# Mutating a minibinder against a bacterial enamine/imine deaminase

The target is a bacterial enamine/imine deaminase: MSKKQAFGASHVPLSPAVRAGDTVYISGQVPMGADGKIVDGGIEVQTAQVLENIKAALALAGASMEDVVKTTIWLEDARDFGRMNAIYATYFPKDPPARTTVESRLMIDIKIEIEAIAYAPQK

The starting design is a 68-residue minibinder: SRPMTPDEVELERLLDEIGDEAVGTPPPELAAAKNAWIDAYNSDEETYQRAVRRFIAAAAAYYAELRR

Co-folded model of the target and the binder:
């Protein structure tokens, strides 16, 4: 087994990004802004912030949004599906990744969480 | 938080309609308008409402394309 590389820091037992060979795993991202607080706003704002955070985490491991092959989306309220999709589509305009979307209670008071898996060969 | 303006209500409706359609690659102007709206989110009210109106226009144009 190739040794894994962890990127970023967290006060809970997770790494924001982990590279194992050509594959990059991004921990579920929440809509936390640069000030360390959950952004105030509806599903559109929170979706955008989560996907920007995924982009930043990918960059730590040398990957980009176009390398993403799978996303998993947790929505607190399934009625947010349409408005979430409209924002999400602007982050994956060509050949969107495989996706799972589910409605679920989330661990904190947020509308959305997304995790991603990327295929990003470095050579 | 403050009540939504009529334009903000319209934007939510358009985004919901677009997101229920399972078609097409979104046009570049939709992404650009979305980015301008994000950048304006915490700016003054006039700047924010201009960004909302731009996003409405981009969303409406895309929705019209989906319905052709």
């Amino acid at each position: 087994m190739s040794k894994k590389q962890a990127f970023g820091a967290s006060h809970v037992p997770l790494s924001p990004a982990v590279r194992a060979g050509d594959t990059v795993y991004i921990s579920g991202q929440v809509p936390m802004g640069a000030d360390g607080k959950i952004v105030d706003g509806g599903i559109e704002v929170q979706t955008a912030q989560v996907l920007e955070n995924i982009k930043a985490a990918l960059a730590l491991a040398g990957a980009s949004m176009e390398d993403v092959v799978k996303t998993t989306i947790w929505l607190e309220d399934a009625r947010d599906f349409g408005r979430m999709n409209a924002i999400y589509a602007t982050y994956f305009p060509k050949d969107p990744p495989a996706r799972t979307t589910v409605e679920s209670r989330l661990m904190i008071d947020i509308k959305i969480e997304i995790e991603a898996i990327a295929y990003a060969p470095q050579k | 938080s403050r009540p939504m303006t009529p334009d903000e209500v319209e934007l939510e409706r358009l985004l919901d309609e677009i997101g229920d359609e399972a078609v097409g690659t979104p046009p570049p102007e939709l992404a650009a308008a979305k980015n301008a709206w994000i950048d304006a989110y915490n700016s003054d009210e006039e700047t924010y409402q201009r960004a909302v109106r731009r996003f409405i226009a981009a969303a409406a144009a895309y929705y019209a394309e989906l319905r052709r």

All structures and binding changes described here are computed by a model that judges predicted interfaces, and none is measured.

## Round 1: D16N + F55M

The binder's Asp16 in helix 1 loses its charge, and Phe55 in helix 3 becomes a flexible methionine. The parent, meaning the best design so far, is the starting sequence. It cannot be placed reliably on the target, so none of its residues has assignable contacts.

The pair is predicted to be harmful. Its placement is also uncertain, leaving no contacts to explain why.

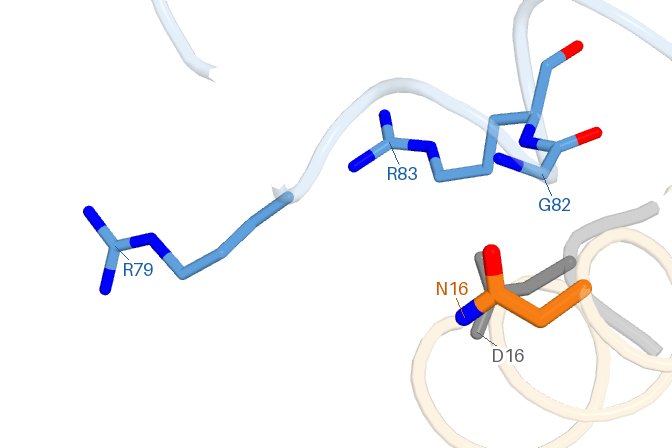
D16N near target Arg79, Gly82 and Arg83, with the old side chain gray, the new one orange and target residues blue. In every panel, a dashed line is a polar contact in that particular model; only those that persist from model to model count as bonds in the text.

## Round 2: K34A + Y41W

In binder helix 2, Lys34 shrinks to alanine and Tyr41 grows to tryptophan. The variant underperforms the parent in silico. It gives up an amine and a hydroxyl, both able to form hydrogen bonds, but without a dependable binding mode neither loss can be blamed.

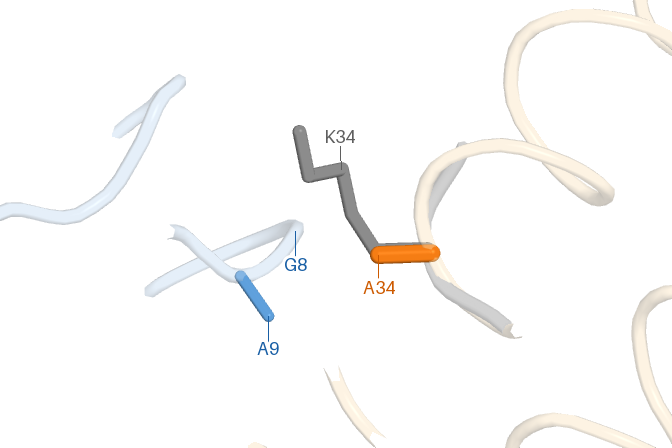
K34A near target Gly8 and Ala9, with the parent overlaid on the variant's pose.

## Round 3: D20L + L30S

Binder helix 1 gains a leucine in place of Asp20, while helix 2 trades Leu30 for a small, polar serine. Together these mutations are predicted to be harmful. The docking stays unresolved, and their effects cannot be separated.

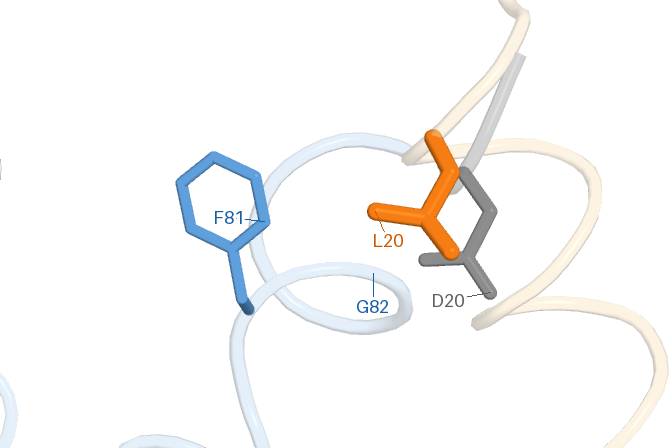
D20L shown with target Phe81 and Gly82.

## Round 4: L15M + K34L

The binder's Leu15 in helix 1 becomes unbranched methionine, and Lys34 becomes nonpolar leucine. In silico, the result underperforms. Removing a charge in favor of hydrocarbon is not enough here to define a position on the target.

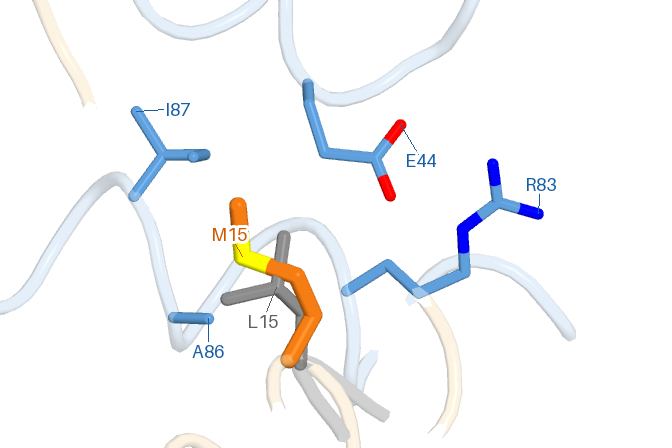
L15M among target Glu44, Arg83, Ala86 and Ile87.

## Round 5: L15R + F55H

Two hydrophobic binder residues, Leu15 and Phe55, become charged arginine and polar histidine. This is predicted to be harmful. Polar groups are costly wherever a helical bundle or an interface buries them, which is a possible reason, though there is no trustworthy complex to check it against.

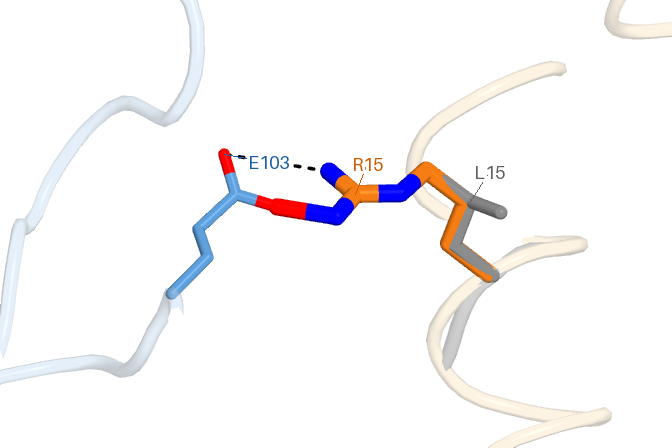
L15R near target Glu103, with the parent superimposed on the variant's pose.

## Round 6: D16S + D20Y

Asp16 and Asp20, about a turn apart on binder helix 1, become serine and tyrosine. The less acidic variant underperforms in silico. It still has no settled orientation, so the cause is unclear.

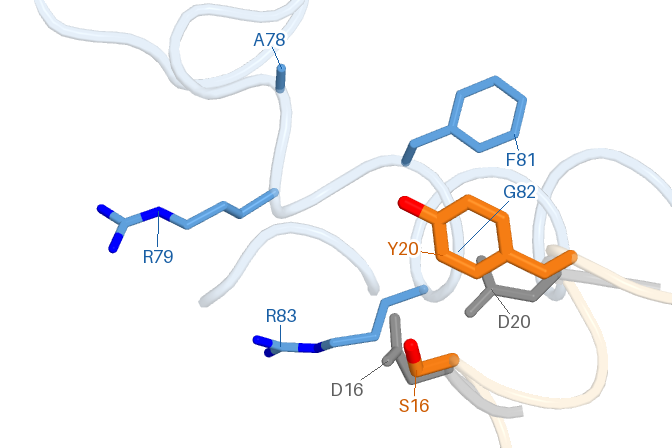
D16S + D20Y with target Ala78, Arg79, Phe81, Gly82 and Arg83.

## Round 7: P26T

Pro26, in the loop between binder helices 1 and 2, becomes threonine. The mutation is predicted to be harmful in this parent. Removing the proline ring frees the backbone, and with the binder still not clearly docked, that flexibility may bring no compensating contact.

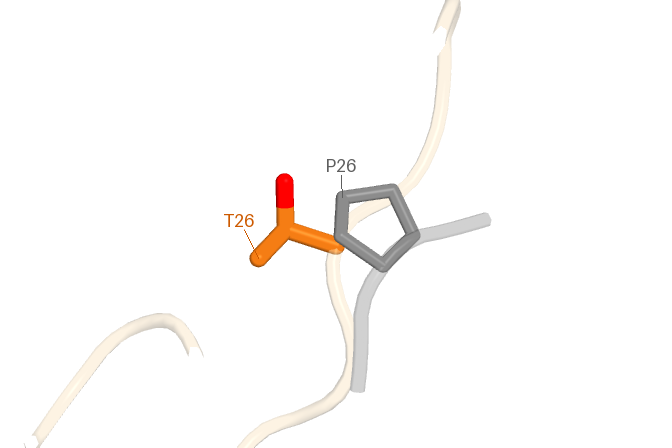
P26T with the parent overlaid on the variant's pose and no target residue near enough to draw.

## Round 8: A59L + Y63L

Leucine replaces both the small Ala59 and the aromatic Tyr63 in binder helix 3. The parent outperforms this variant in silico. Disturbed packing between the binder's helices is conceivable, but the uncertain complex offers no evidence.

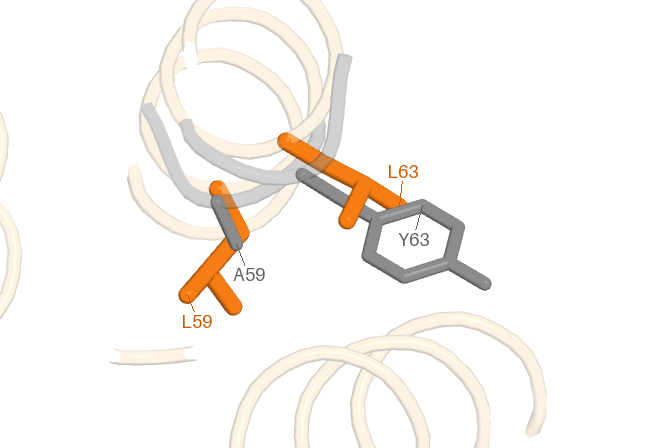
A59L + Y63L, with no target residue within drawing distance.

## Round 9: D16E + K34W

The binder's Asp16 lengthens to glutamate, keeping its charge, and Lys34 becomes a bulky tryptophan. The combination is predicted to be harmful. Again, no reliable interface emerges to account for it.

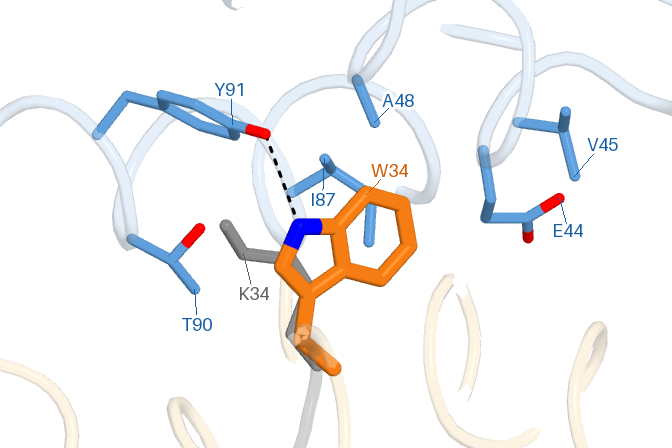
K34W with target Glu44, Val45, Ala48, Ile87, Thr90 and Tyr91.

## Round 10: L15S

The binder's Leu15 is cut down to serine. This variant underperforms in silico, and its position remains doubtful. Since the mutation stands alone, it suggests that leucine's nonpolar bulk and shape are useful, which is compatible with rounds 4 and 5.

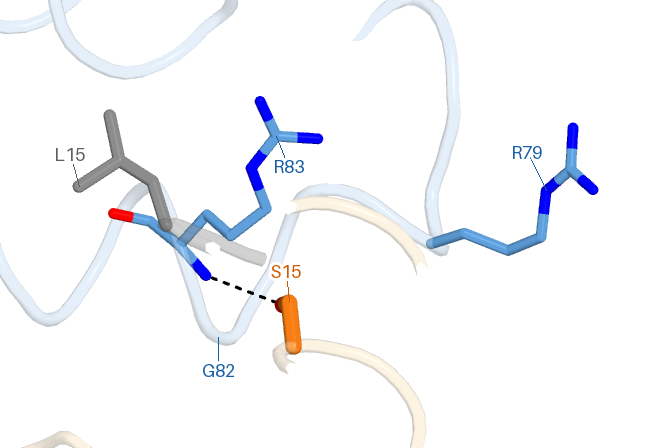
L15S near target Arg79, Gly82 and Arg83, with the parent superimposed on the variant's pose.

## Round 11: W37F

Trp37 in binder helix 2 becomes phenylalanine, a smaller aromatic. The variant outperforms the starting design in silico by a wide margin and becomes the parent.

The binder now has a well-defined place on the target, yet Phe37 only grazes target Glu44 and Val45. Such light contact hardly explains so large a gain. More likely, tryptophan's larger ring system obstructs the approach of helix 2 or distorts the binder's own packing, and phenylalanine lets the surrounding residues settle against the target.

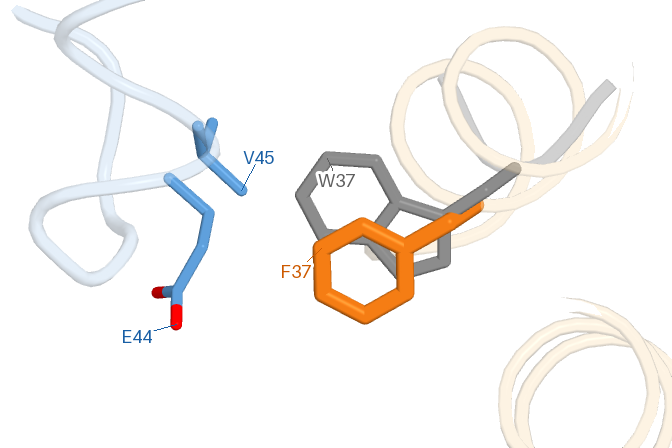
W37F beside target Glu44 and Val45.

## Round 12: T25E

The binder's loop residue Thr25, which rests against target Pro93 and hydrogen-bonds to its backbone, becomes glutamate. The mutation is predicted to be harmless but brings no clear gain, so the parent stays.

Glu25 keeps the packing and loses the hydrogen bond, which suggests that this bond contributes little.

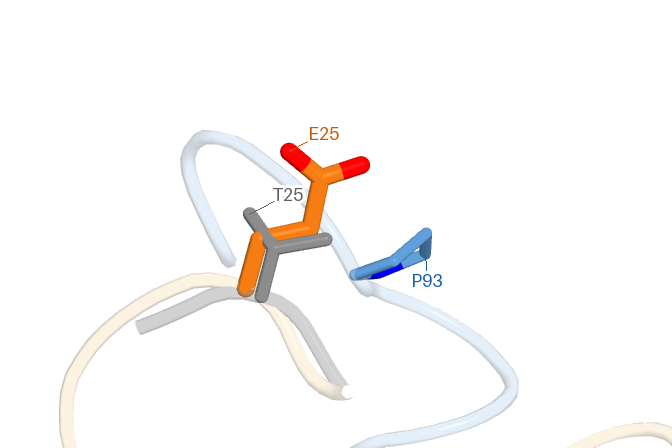
T25E next to target Pro93.

## Round 13: D20W + A31I

The binder's Asp20, which only brushes target Phe81 and Gly82, becomes tryptophan. Ala31 in binder helix 2, which lies against target Thr90, becomes isoleucine. The pair is predicted to be helpful, and both mutations are carried forward.

Trp20 packs against target Phe81, while Ile31 stays on target Thr90. Elsewhere, binder Tyr41 gains a hydrogen bond to the backbone of target Asp40, binder Glu12 is no longer close to the like-charged target Glu44, and binder Lys34 loses its packing with target Tyr91.

An aromatic ring plausibly suits an exposed phenylalanine better than a carboxylate does, but neither mutation is tested alone. Leucine and tyrosine at position 20 appear in losing pairs in rounds 3 and 6, so any benefit may depend on tryptophan itself, the accompanying mutation or an already docked parent.

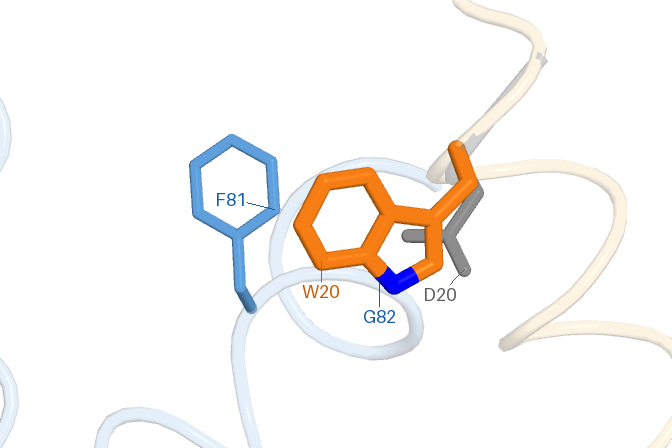
D20W shown with target Phe81 and Gly82.

## Round 14: E12Y + I38M

Glu12 in binder helix 1, which packs against target Arg83 and forms a salt bridge with it, becomes tyrosine. Ile38 in binder helix 2, seated on target Val45 and Ala48, becomes methionine. This variant underperforms the parent in silico.

Tyr12 touches target Glu44 and Arg83 but cannot form the salt bridge, and Met38 keeps isoleucine's partners. Binder Lys34 and Phe37 also gain packing with target Tyr91 and Val45, respectively. The lost charge pair, methionine's greater flexibility, or both may outweigh that added contact.

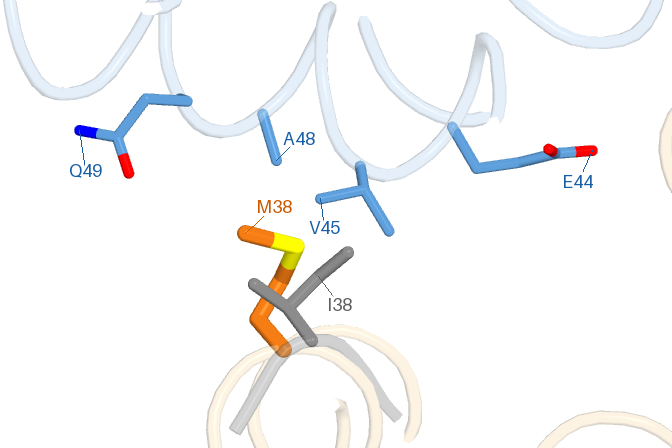
I38M with target Glu44, Val45, Ala48 and Gln49.

## Round 15: G19A + Y41R

Gly19 in binder helix 1, whose backbone hydrogen-bonds to target Asn85, becomes alanine. Binder Tyr41, which lies against target Asp40, Gly41 and Val45 and bonds to the Asp40 backbone, becomes arginine. The pair is predicted to be severely harmful.

The binder can no longer be placed with confidence. An added methyl may crowd a spot where glycine allows close approach, or arginine may be a poor substitute for a flat ring against the target's loop. Either could be responsible.

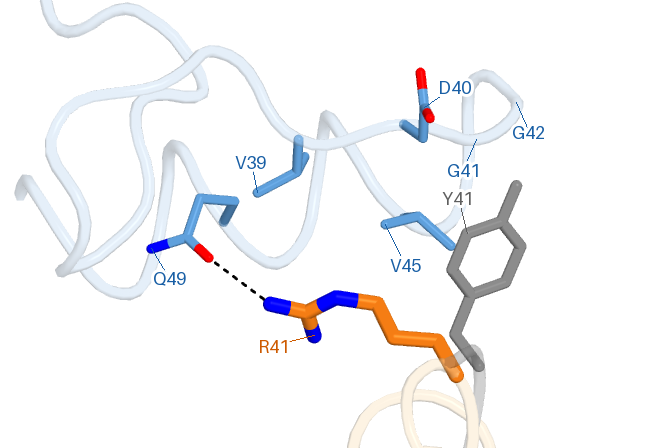
Y41R with target Val39, Asp40, Gly41, Gly42, Val45 and Gln49.

## Round 16: D16V

The binder's Asp16, in glancing contact with target Arg79, Gly82 and Arg83, becomes valine. In silico, the variant underperforms.

Val16 packs against target Arg83, and binder Lys34 and Phe37 gain contact with target Ile87 and Glu44, respectively, so the contacts alone do not explain the decline. Aspartate may be attracted to the nearby arginines, and β-branched valine is a relatively poor helix former. The charge-preserving D16E also loses in round 9, but K34W confounds that comparison.

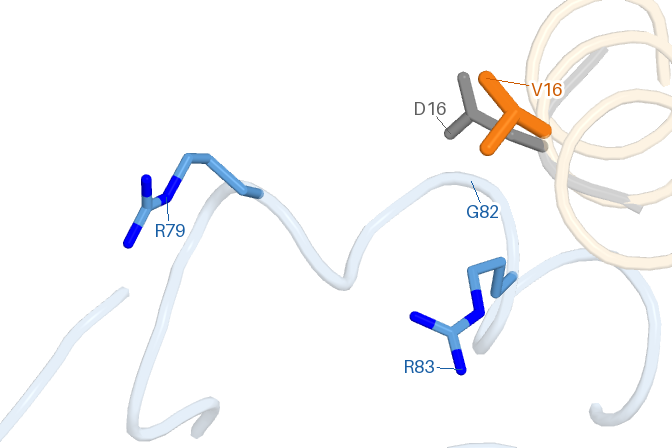
D16V near target Arg79, Gly82 and Arg83.

## Round 17: E21L + P26T

Glu21 in binder helix 1, which has no consistent target contact, becomes leucine. Binder Pro26, nestled against target Ala89, Thr90 and Pro93, becomes threonine. The variant outperforms the parent in silico and replaces it.

Leu21 also lacks a consistent partner. Thr26 keeps proline's packing, hydrogen-bonds to the backbone of target Ala89, and makes a backbone-to-backbone hydrogen bond with target Pro93. Binder Leu30 and Ile31 gain packing with target Thr90 and Pro93, respectively. In exchange, binder Thr25 releases target Pro93, binder Tyr41 stops packing against target Asp40, and binder Glu12 again approaches target Glu44.

Threonine offers a hydroxyl and a backbone NH, both absent from proline, which may explain the gain. P26T alone is predicted to be harmful in round 7, so these groups perhaps pay off only once the loop lies against the target. A contribution from E21L cannot be excluded.

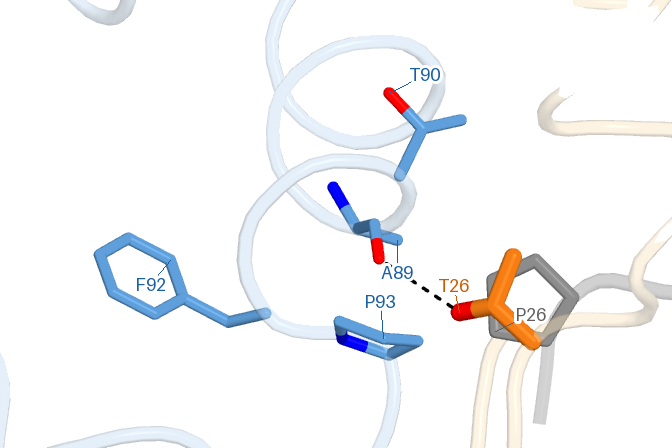
P26T with target Ala89, Thr90, Phe92 and Pro93.

## Round 18: T26S + I38M

Binder Thr26, which packs against target Ala89, Thr90 and Pro93 and bonds to the backbone there, becomes serine. Binder Ile38, on target Val45 and Ala48, becomes methionine. The result underperforms heavily in silico.

Ser26 retains the hydrogen bond to target Ala89 and packing with Thr90, but loses packing with Ala89 and all contact with Pro93. Binder Leu30 and Ile31 give up their new contacts. Met38 keeps the same partners, while binder Phe37 and Tyr41 gain packing with target Val45 and Asp40, respectively. Threonine's methyl group may hold the loop in place, although I38M, present in another losing pair, may share the blame.

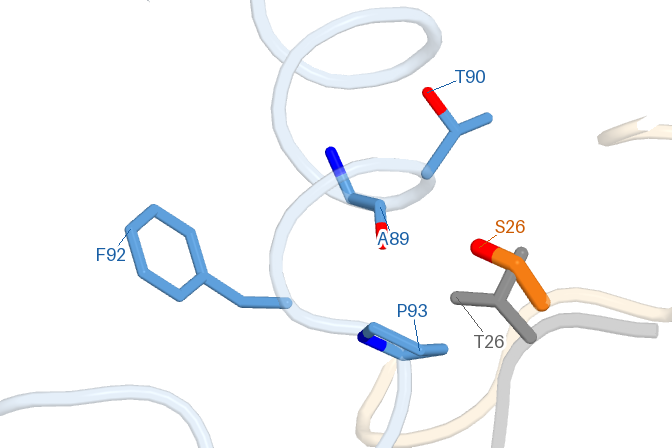
T26S with target Ala89, Thr90, Phe92 and Pro93.

## The best design and what the target wants

The best design comes from round 17 and carries D20W + E21L + P26T + A31I + W37F: SRPMTPDEVELERLLDEIGWLAVGTTPPELIAAKNAFIDAYNSDEETYQRAVRRFIAAAAAYYAELRR

It far outperforms the starting design in silico, and its interface is predicted with confidence.

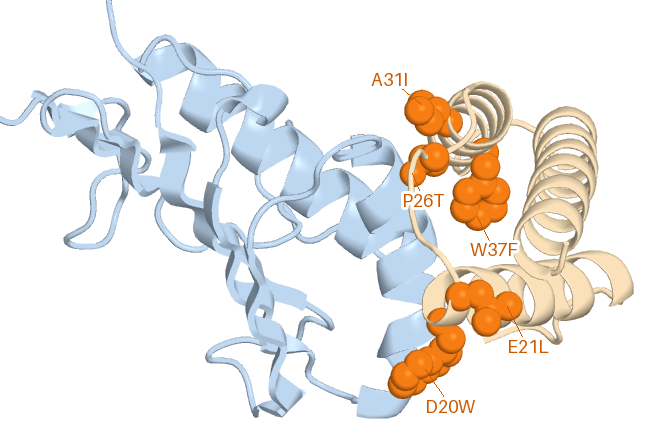
The final complex, with the target pale blue, the binder pale orange and side chains that differ from the start as orange spheres.

The predictions favor a binder that fits closely against the target's helices and hydrogen-bonds to the flanking loops. On binder helix 2, the clearest preference is phenylalanine over tryptophan at position 37. Beside it, branched Ile38 covers target Val45 and Ala48, and aromatic Tyr41 lies on target Gly41 and Val45, bonding to the Gly41 backbone. The binder's nonpolar Leu30 and Ile31 meet target Thr90, while its long Lys34 both packs against and hydrogen-bonds to target Tyr91.

On binder helix 1, the favored design keeps acidic residues at 12 and 16, near target Arg83, and a small Gly19 at target Asn85. Hydrophobic side chains complete the surface: binder Leu15 and Ile18 on target Ala86, Trp20 on target Phe81, and helix 3's Phe55 on target Ile87. In the binder's loop, Thr26 supplies both packing and hydrogen bonds, while position 25 appears tolerant.

The predictions argue against serine at 15 and valine at 16. On the weaker evidence of paired mutations, they also disfavor tyrosine at 12, alanine at 19, serine at 26, methionine at 38, and replacing Lys34, Tyr41 or Phe55. Overall, they favor side chains of suitable size, shape and charge over those that merely add contact.